A methionine on one strand of a gammaproteobacterial DUF3261 domain-containing protein offers a binder a flexible, nonpolar surface to rest against. Leucine and valine side chains extend this patch, and polar residues and loops surround it.

The target sequence: MIGVVLLLSACASQAPLPAGNPTLPLPLQLHIERDQAGQRQDWLLVIQREGSGIRWSMMDPLGIPQARQQLIDGHWQADGLLPPNPEARELFAALLFALTPANELLRNYPDAQQQVGQRSLPARWDIRYAQPLSFQMNLPQGPHYRVSALDESTP

The starting design, a minibinder of 67 residues: SKKEFRKFIVEMFEKFFTEKLPKIKLSKYEYDFVLTLLESTYRVNPDLSEKKFKEWKKRLEEKYKNQ

Predicted starting complex, target first:
């Protein structure tokens, strides 16, 4: 029993990955407002194509790098130059889910549920949209995030 | 607000180029990271002028090349 529970827990703790390669509206610069335990932080996230993959680069408003990862064929790779950042890993996976086009969602995330202005991966992520690139994310036992694109055409 | 955050990001770059860049040695990682953020900011942020963007990009490239 203990061995089986430990194996299932290890699998359940990993961030869900898309089954394929979602089409993303790149390049993006996102403002991430993080709220946890009454503390607010702001991060800047750049998502852009790089080689065969997609580079995700996040910093705080003081210019301090927080995380940098590459998405290649649906799998995350860190470059090993920053300390591990488990929160960023979960955040980026949730963002990938939130940014996946509606018509590609179930093929990439078979357990996803969606309706107008909302999508969720049960027991993991709940996403609420004001606009396609302006949304809130609730992660279980994690921070609340408000996300918006910094392009002029977004609110 | 979004407008306030945009101005804050440009101010962060101003401080980086005037105060931090002269005092450090850039790794390839740091160079690529800063360049990525600078180019992304120029693409979307009206508070970063073309003149300042070109000036900062040139300074970044020359710093990396000459160190």
């Amino acid at each position: 029993m203990i061995g089986v529970v430990l194996l299932l827990s290890a699998c359940a703790s990993q961030a869900p990955l898309p089954a394929g390669n979602p089409t993303l509206p790149l390049p993006l610069q996102l403002h991430i407002e993080r709220d946890q335990a009454g503390q607010r932080q702001d991060w800047l996230l750049v998502i852009q194509r790089e080689g065969s993959g997609i580079r995700w680069s996040m910093m705080d408003p003081l210019g301090i790098p927080q995380a940098r990862q590459q998405l290649i064929d649906g799998h995350w790779q860190a470059d090993g130059l920053l300390p591990p950042n488990p929160e960023a890993r979960e955040l980026f996976a949730a963002l990938l889910f939130a940014l996946t086009p509606a018509n590609e969602l179930l093929r990439n995330y078979p357990d996803a549920q969606q309706q107008v202005g909302q999508r969720s991966l049960p027991a993991r992520w709940d996403i609420r949209y004001a606009q396609p690139l302006s949304f809130q994310m609730n992660l279980p036992q994690g921070p609340h995030y408000r996300v918006s694109a910094l392009d002029e055409s977004t609110p | 607000s979004k407008k306030e955050f945009r101005k804050f990001i440009v101010e962060m770059f101003e401080k980086f180029f005037t105060e931090k860049l002269p005092k450090i040695k850039l790794s390839k990682y740091e160079y690529d990271f800063v360049l990525t953020l600078l180019e992304s900011t120029y693409r979307v942020n009206p508070d970063l002028s073309e003149k300042k963007f070109k000036e900062w990009k040139k300074r970044l490239e020359e710093k990396y090349k000459n160190q």

All structures here are predicted, and the effect of each replacement is inferred from how a model rates the interface, with nothing measured.

The methionine is target Met59, and the binder approaches it with two helices. Helix 1 lays Phe5, Ile9 and Met12 across the target's strands and an adjoining loop. Helix 2 runs from Tyr29, beside target Arg68 and Leu81, through Phe33 and Leu37 to Val44, beside target Leu150. Each candidate is made from the best design so far, called the parent, and is compared with it.

The first candidate combines F5K in helix 1 with Y29M in helix 2, and it ranks far lower. In the parent, Phe5 lies against target His31, Asp42, Leu44 and Leu150, while Tyr29 meets target Arg68, Asp79, Leu81 and Leu82. The candidate has no reliable predicted placement. Putting lysine's charge against leucines is plausibly costly, but the two effects cannot be separated.

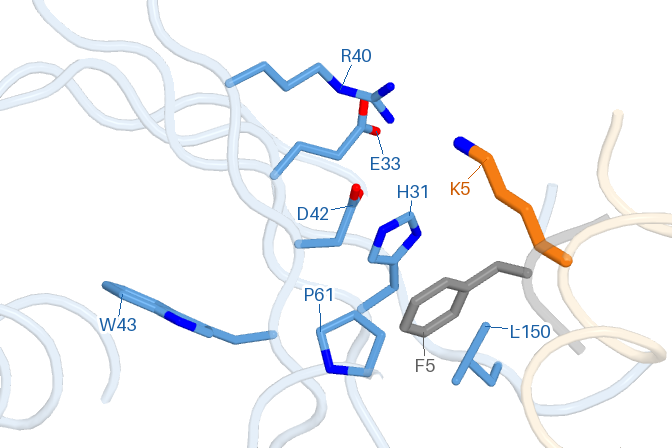
F5K laid onto the parent's pose, with the old side chain gray, the new one orange, and target residues including His31, Asp42 and Leu150 blue. The close-ups each come from a single predicted structure, whose polar contacts are dashed; the text follows the consensus of the predictions, so the two can differ.

With K2S and F33W, the modelled interaction gets much weaker. Binder Lys2 hydrogen-bonds to the backbone of target Ala149, Thr154 and Pro155, and binder Phe33 sits among target Ser57, Met59, Pro65 and Arg68. Serine may lack the reach, or tryptophan may be too bulky, though the new complex is too uncertain to say.

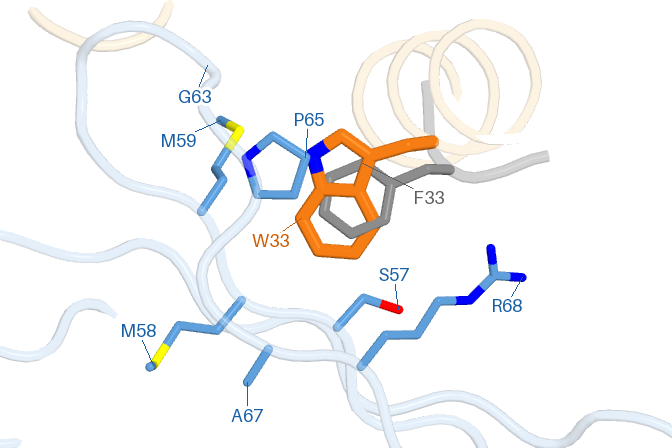
F33W among target Ser57, Met59, Pro65 and Arg68.

Pairing K2M with V44L is predicted to impair binding severely. Methionine lacks the hydrogen-bonding amino group of binder Lys2. On helix 2, leucine lengthens a side chain that already touches target Gln29, Leu150 and Asp151. Either could be responsible, and no dependable arrangement emerges from which to read new contacts.

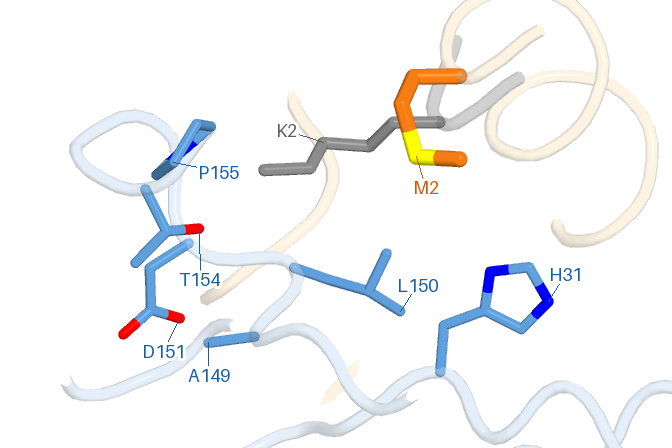
K2M laid onto the parent's pose, near target Ala149, Leu150, Thr154 and Pro155.

L37M, in helix 2, ranks higher. Binder Met37 touches target Leu44, Val46 and Met59, just as the leucine does, so the contacts alone do not explain the gain. An unbranched, flexible side chain may simply settle more comfortably onto this nonpolar patch. The candidate becomes the parent.

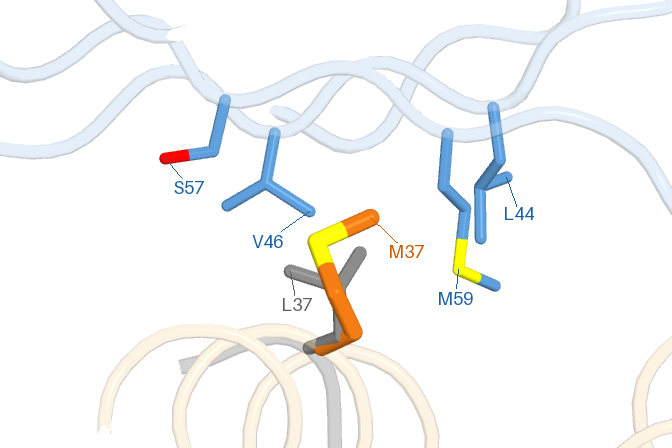
L37M against target Leu44, Val46, Ser57 and Met59.

M12I, in helix 1, makes the modelled interaction much weaker. Binder Met12 reaches target Met59 and the loop residues Leu62 and Gly63, whereas with isoleucine the binder cannot be placed with confidence. Both side chains are hydrophobic, which points to shape: isoleucine is shorter and branches next to the backbone.

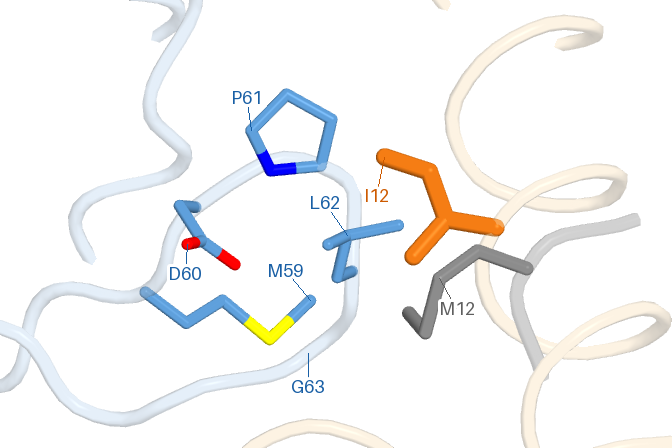
M12I beside the target stretch from Met59 to Gly63.

Y29D leaves the ranking about where it is. Binder Asp29 forms a salt bridge with target Arg68 and still touches Leu81, but gives up the tyrosine's contacts with target Asp79 and Leu82. Other contacts shift too, and binder Thr41 loses its hydrogen bond to target Gln29. Gains and losses appear to cancel, and the parent keeps Tyr29.

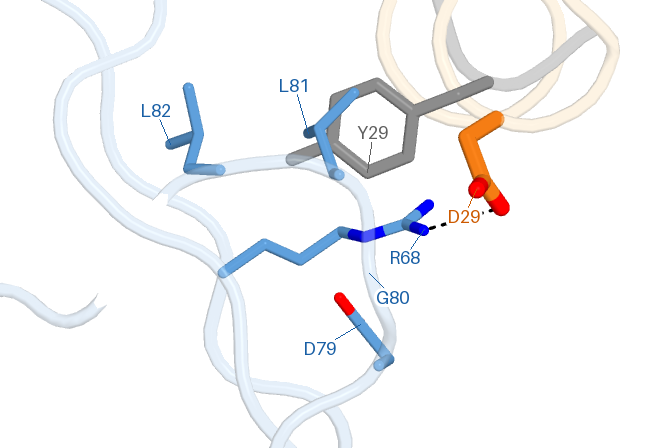
Y29D near target Arg68, Asp79, Leu81 and Leu82.

The candidate carrying R6Y and S40N ranks far below the parent. Binder Arg6, on helix 1, hydrogen-bonds to the backbone of target Leu150. Binder Ser40, on helix 2, hydrogen-bonds to target Gln29 and touches Val46. Tyrosine and asparagine can form hydrogen bonds too, but perhaps not with the geometry needed here. Without a trustworthy structure, neither can be singled out.

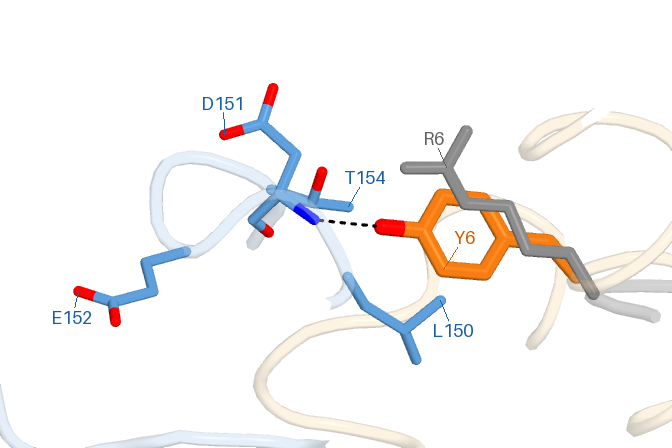
R6Y beside target Leu150, Asp151, Glu152 and Thr154.

F8Q, in helix 1, is predicted to improve binding. Glutamine rests on target Pro61 as the phenylalanine does, suggesting that this loop contact needs no aromatic ring. Nearby, binder Phe5 gains contact with target Trp43 and binder Ile9 with target Met59, although binder Ser40 loses its hydrogen bond. Helix 1 may sit better with the slimmer side chain. F8Q is carried forward.

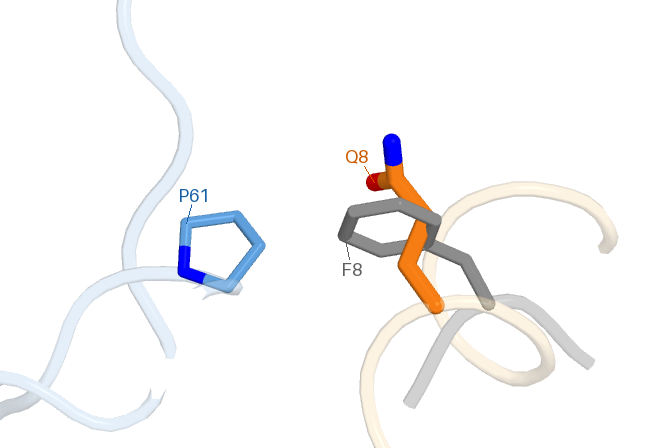
F8Q next to target Pro61.

When K2T and F5L are made together, the modelled interaction weakens sharply. Binder Thr2 hydrogen-bonds to target His31, in place of the lysine's bonds to the backbone of target Ala149 and Glu152. Binder Leu5 still touches target His31 and Pro61 but no longer reaches Asp42, Trp43, Leu44 or Leu150. That smaller footprint is a likely cause, though this pair alone cannot establish it.

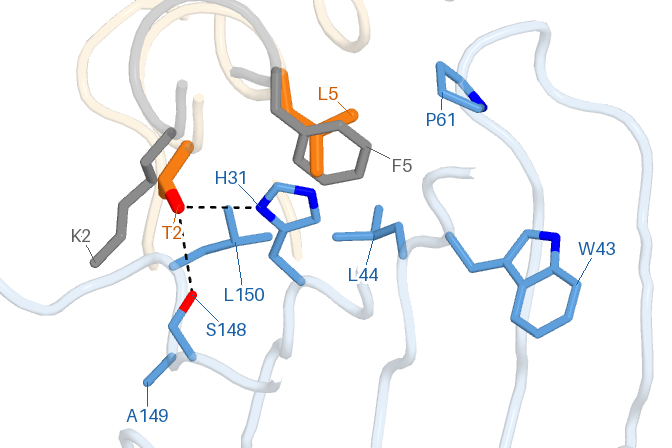
F5L and K2T with target His31, Leu44, Pro61 and Leu150.

F33V ranks far lower. In the current parent, the ring of Phe33 spans target Ser57, Met58, Met59, Pro65, Arg68 and Leu81. Valine is probably too small to bridge these strand and loop residues, and the prediction finds no convincing position for the binder.

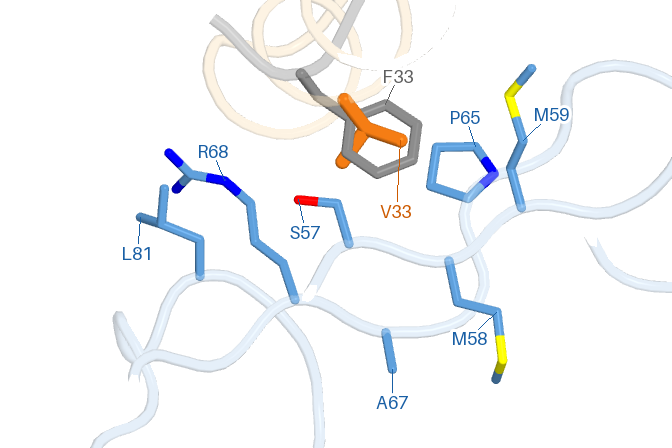
F33V among target Ser57, Met59, Pro65, Arg68 and Leu81.

At the same binder position, F33R is predicted to impair binding greatly. Arginine has length and a flat end group, but it brings a charge to the surface the ring covers, close to target Arg68. The binder's placement is again uncertain. Together with valine, this suggests that neither size nor hydrophobicity alone can stand in for phenylalanine.

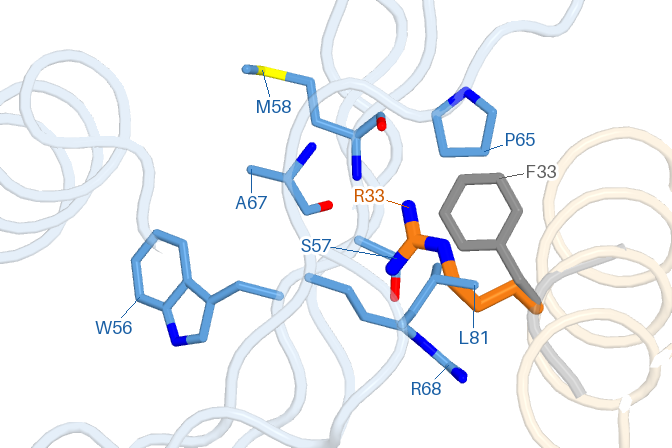
F33R laid onto the parent's pose, near target Ser57, Pro65, Arg68 and Leu81.

T36E with R43K, both in helix 2, ranks lower. Binder Thr36 hydrogen-bonds to target Arg68. Glutamate makes a salt bridge there and a hydrogen bond to target Ser57, but also approaches the like charge of target Glu50. Binder Lys43 loses the arginine's contact with target Pro27 and only grazes Gln48. Repulsion or lost packing may outweigh the new salt bridge.

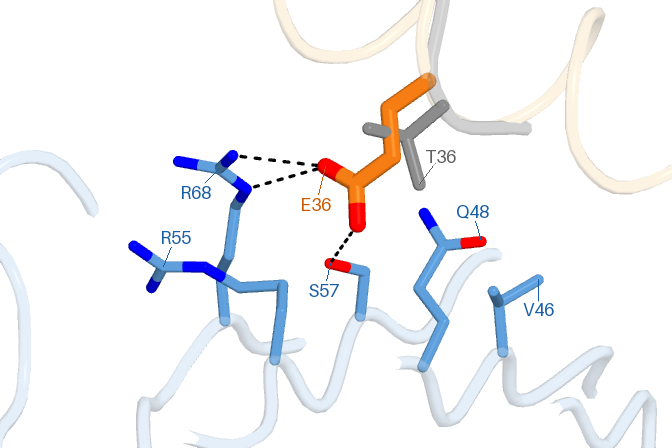
T36E with target Val46, Gln48, Ser57 and Arg68.

F5L on its own makes the modelled interaction much weaker. Leucine retains target His31 and Leu150 but loses Asp42, Trp43, Leu44 and Pro61. Further along helix 1, binder Ile9 and Phe13 both lose contact with target Met59. This replacement is therefore enough for a large drop without K2T, and the broad ring seems to help seat the whole helix.

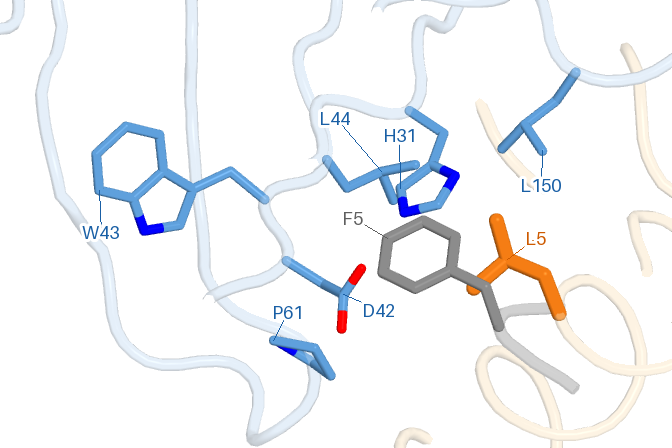
F5L among target His31, Asp42, Trp43, Leu44, Pro61 and Leu150.

T41V, in helix 2, has little effect on predicted binding. In this parent the threonine only brushes target Leu44, and the similarly shaped valine does the same. The hydroxyl group appears dispensable here, but removing it brings no advantage, so binder Thr41 stays.

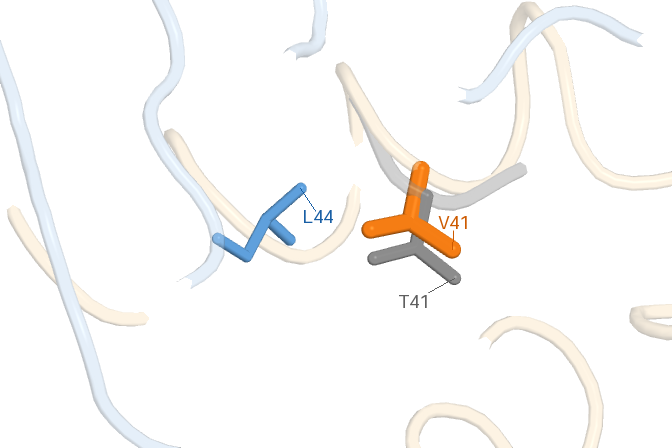
T41V near target Leu44.

R43T ranks about level with the parent. The binder's arginine lies against target Pro27, while the shorter threonine makes only a glancing contact with target Gln29. Arg43 is retained, although it seems to contribute little. This tolerance hints that T36E accounts for the earlier drop alongside R43K, but neither of those replacements is tested alone.

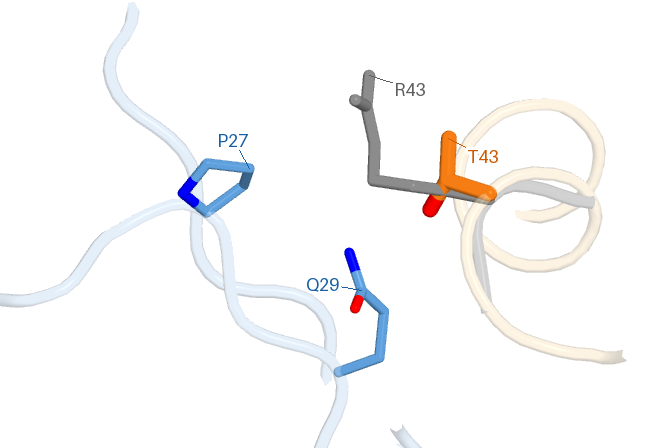
R43T beside target Pro27 and Gln29.

With the neighbouring replacements Y29E and E30Y, the modelled interaction gets stronger. Binder Glu29 keeps the tyrosine's contacts with target Gly80 and Leu81 and drops the one with Asp79. At binder position 30, a glutamate that scarcely reaches target Leu81 gives way to a ring lying on both Pro65 and Leu81. Binder Ser40 and Thr41 also regain hydrogen bonds to target Gln29, while binder Thr36 trades its bond to target Arg68 for contact with Val46. Moving the ring along by one position may cover the nonpolar loop residues better, but the credit belongs to the pair, and both enter the parent.

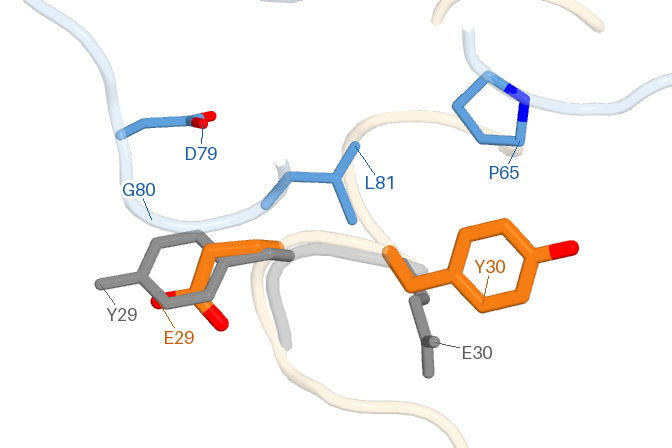
Y29E and E30Y with target Pro65, Asp79, Gly80 and Leu81.

S40L is predicted to impair binding. Leucine keeps the serine's contact with target Val46 and adds one with Pro27, but cannot hydrogen-bond to target Gln29. The extra nonpolar contact apparently does not repay the loss of a small polar side chain, and binder Ser40 remains.

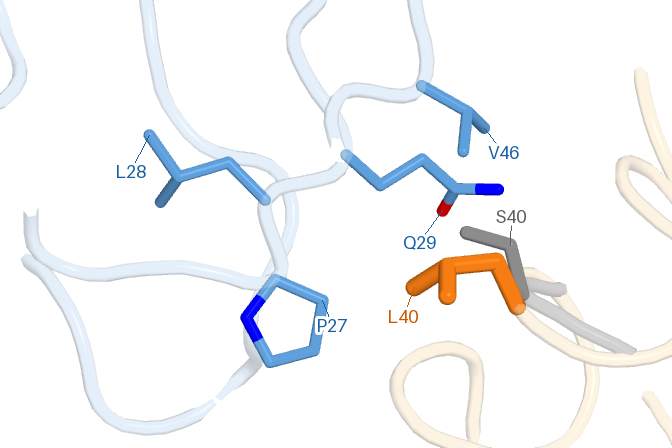
S40L near target Pro27, Leu28, Gln29 and Val46.

E29D leaves the modelled interaction essentially unchanged. Aspartate still touches target Gly80 and Leu81, and it adds a salt bridge with target Arg68 and a hydrogen bond to the Gly80 backbone. It also comes close to the negative charge of target Asp79, which may offset those additions. The parent keeps Glu29.

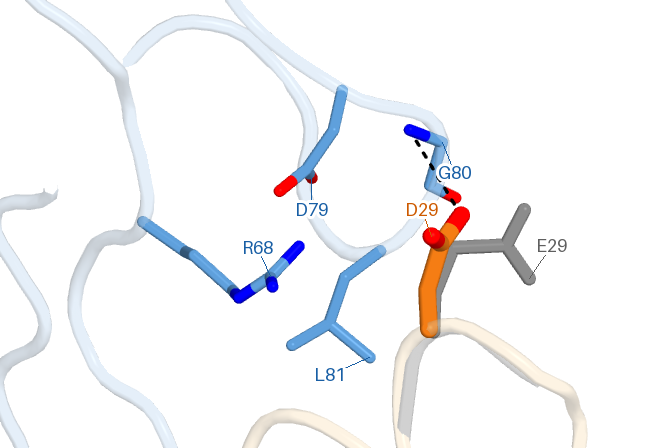
E29D among target Arg68, Asp79, Gly80 and Leu81.

Q8V ranks much the same as the parent. Binder Gln8 rests on target Pro61, which valine hardly reaches, so close packing there seems to matter little. The earlier gain from F8Q may thus owe more to removing the ring than to anything specific to glutamine. Gln8 is kept.

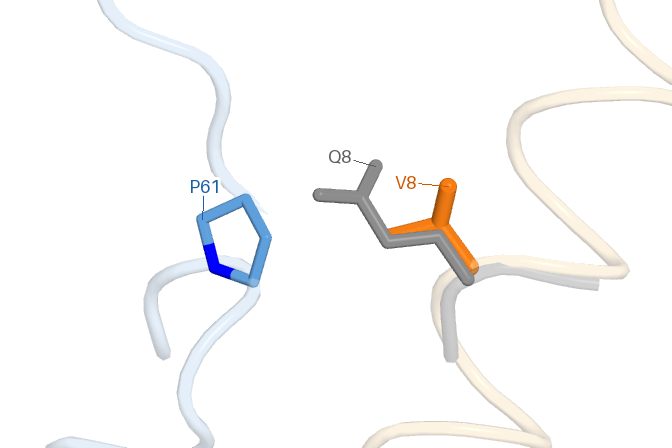
Q8V next to target Pro61.

The best design overall carries F8Q, Y29E, E30Y and L37M. It ranks far higher than the start, and its interface is predicted with confidence.

Its sequence: SKKEFRKQIVEMFEKFFTEKLPKIKLSKEYYDFVLTMLESTYRVNPDLSEKKFKEWKKRLEEKYKNQ

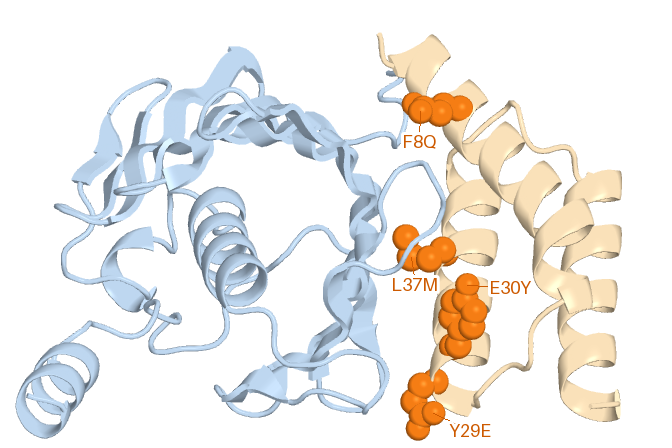
The whole final complex, with the target pale blue, the binder pale orange, and the side chains that differ from the start as orange spheres.

Against this target, the predictions favor a closely fitted nonpolar face over Met59, Leu44 and Val46, flanked by two binder phenylalanines. Binder Phe5 covers target His31, Asp42, Leu44 and Leu150, and binder Phe33 joins the Met59 strand to target Pro65, Arg68 and Leu81. Over Met59 itself, flexible side chains are preferred: methionine ranks above isoleucine at binder position 12 and above leucine at position 37.

Around that core, the predictions favor a small hydrogen-bonding residue at binder position 40, facing target Gln29, and the binder pair Glu29 and Tyr30 beside target Leu81. Binder position 8 does better with glutamine than with phenylalanine and accepts valine, while positions 41 and 43 tolerate valine and threonine respectively. Binder Lys2, Arg6 and Val44 are changed only in pairs that rank far lower, so keeping them is prudent, although their separate roles are unresolved.

The changes to avoid, on these predictions, are shrinking or charging either core phenylalanine, putting branched side chains in place of the methionines, and placing a bulky nonpolar residue at binder position 40. A salt bridge to target Arg68 brings no predicted gain in any candidate that forms one, so an added charge should be weighed against the acidic target residues nearby and the contacts it displaces.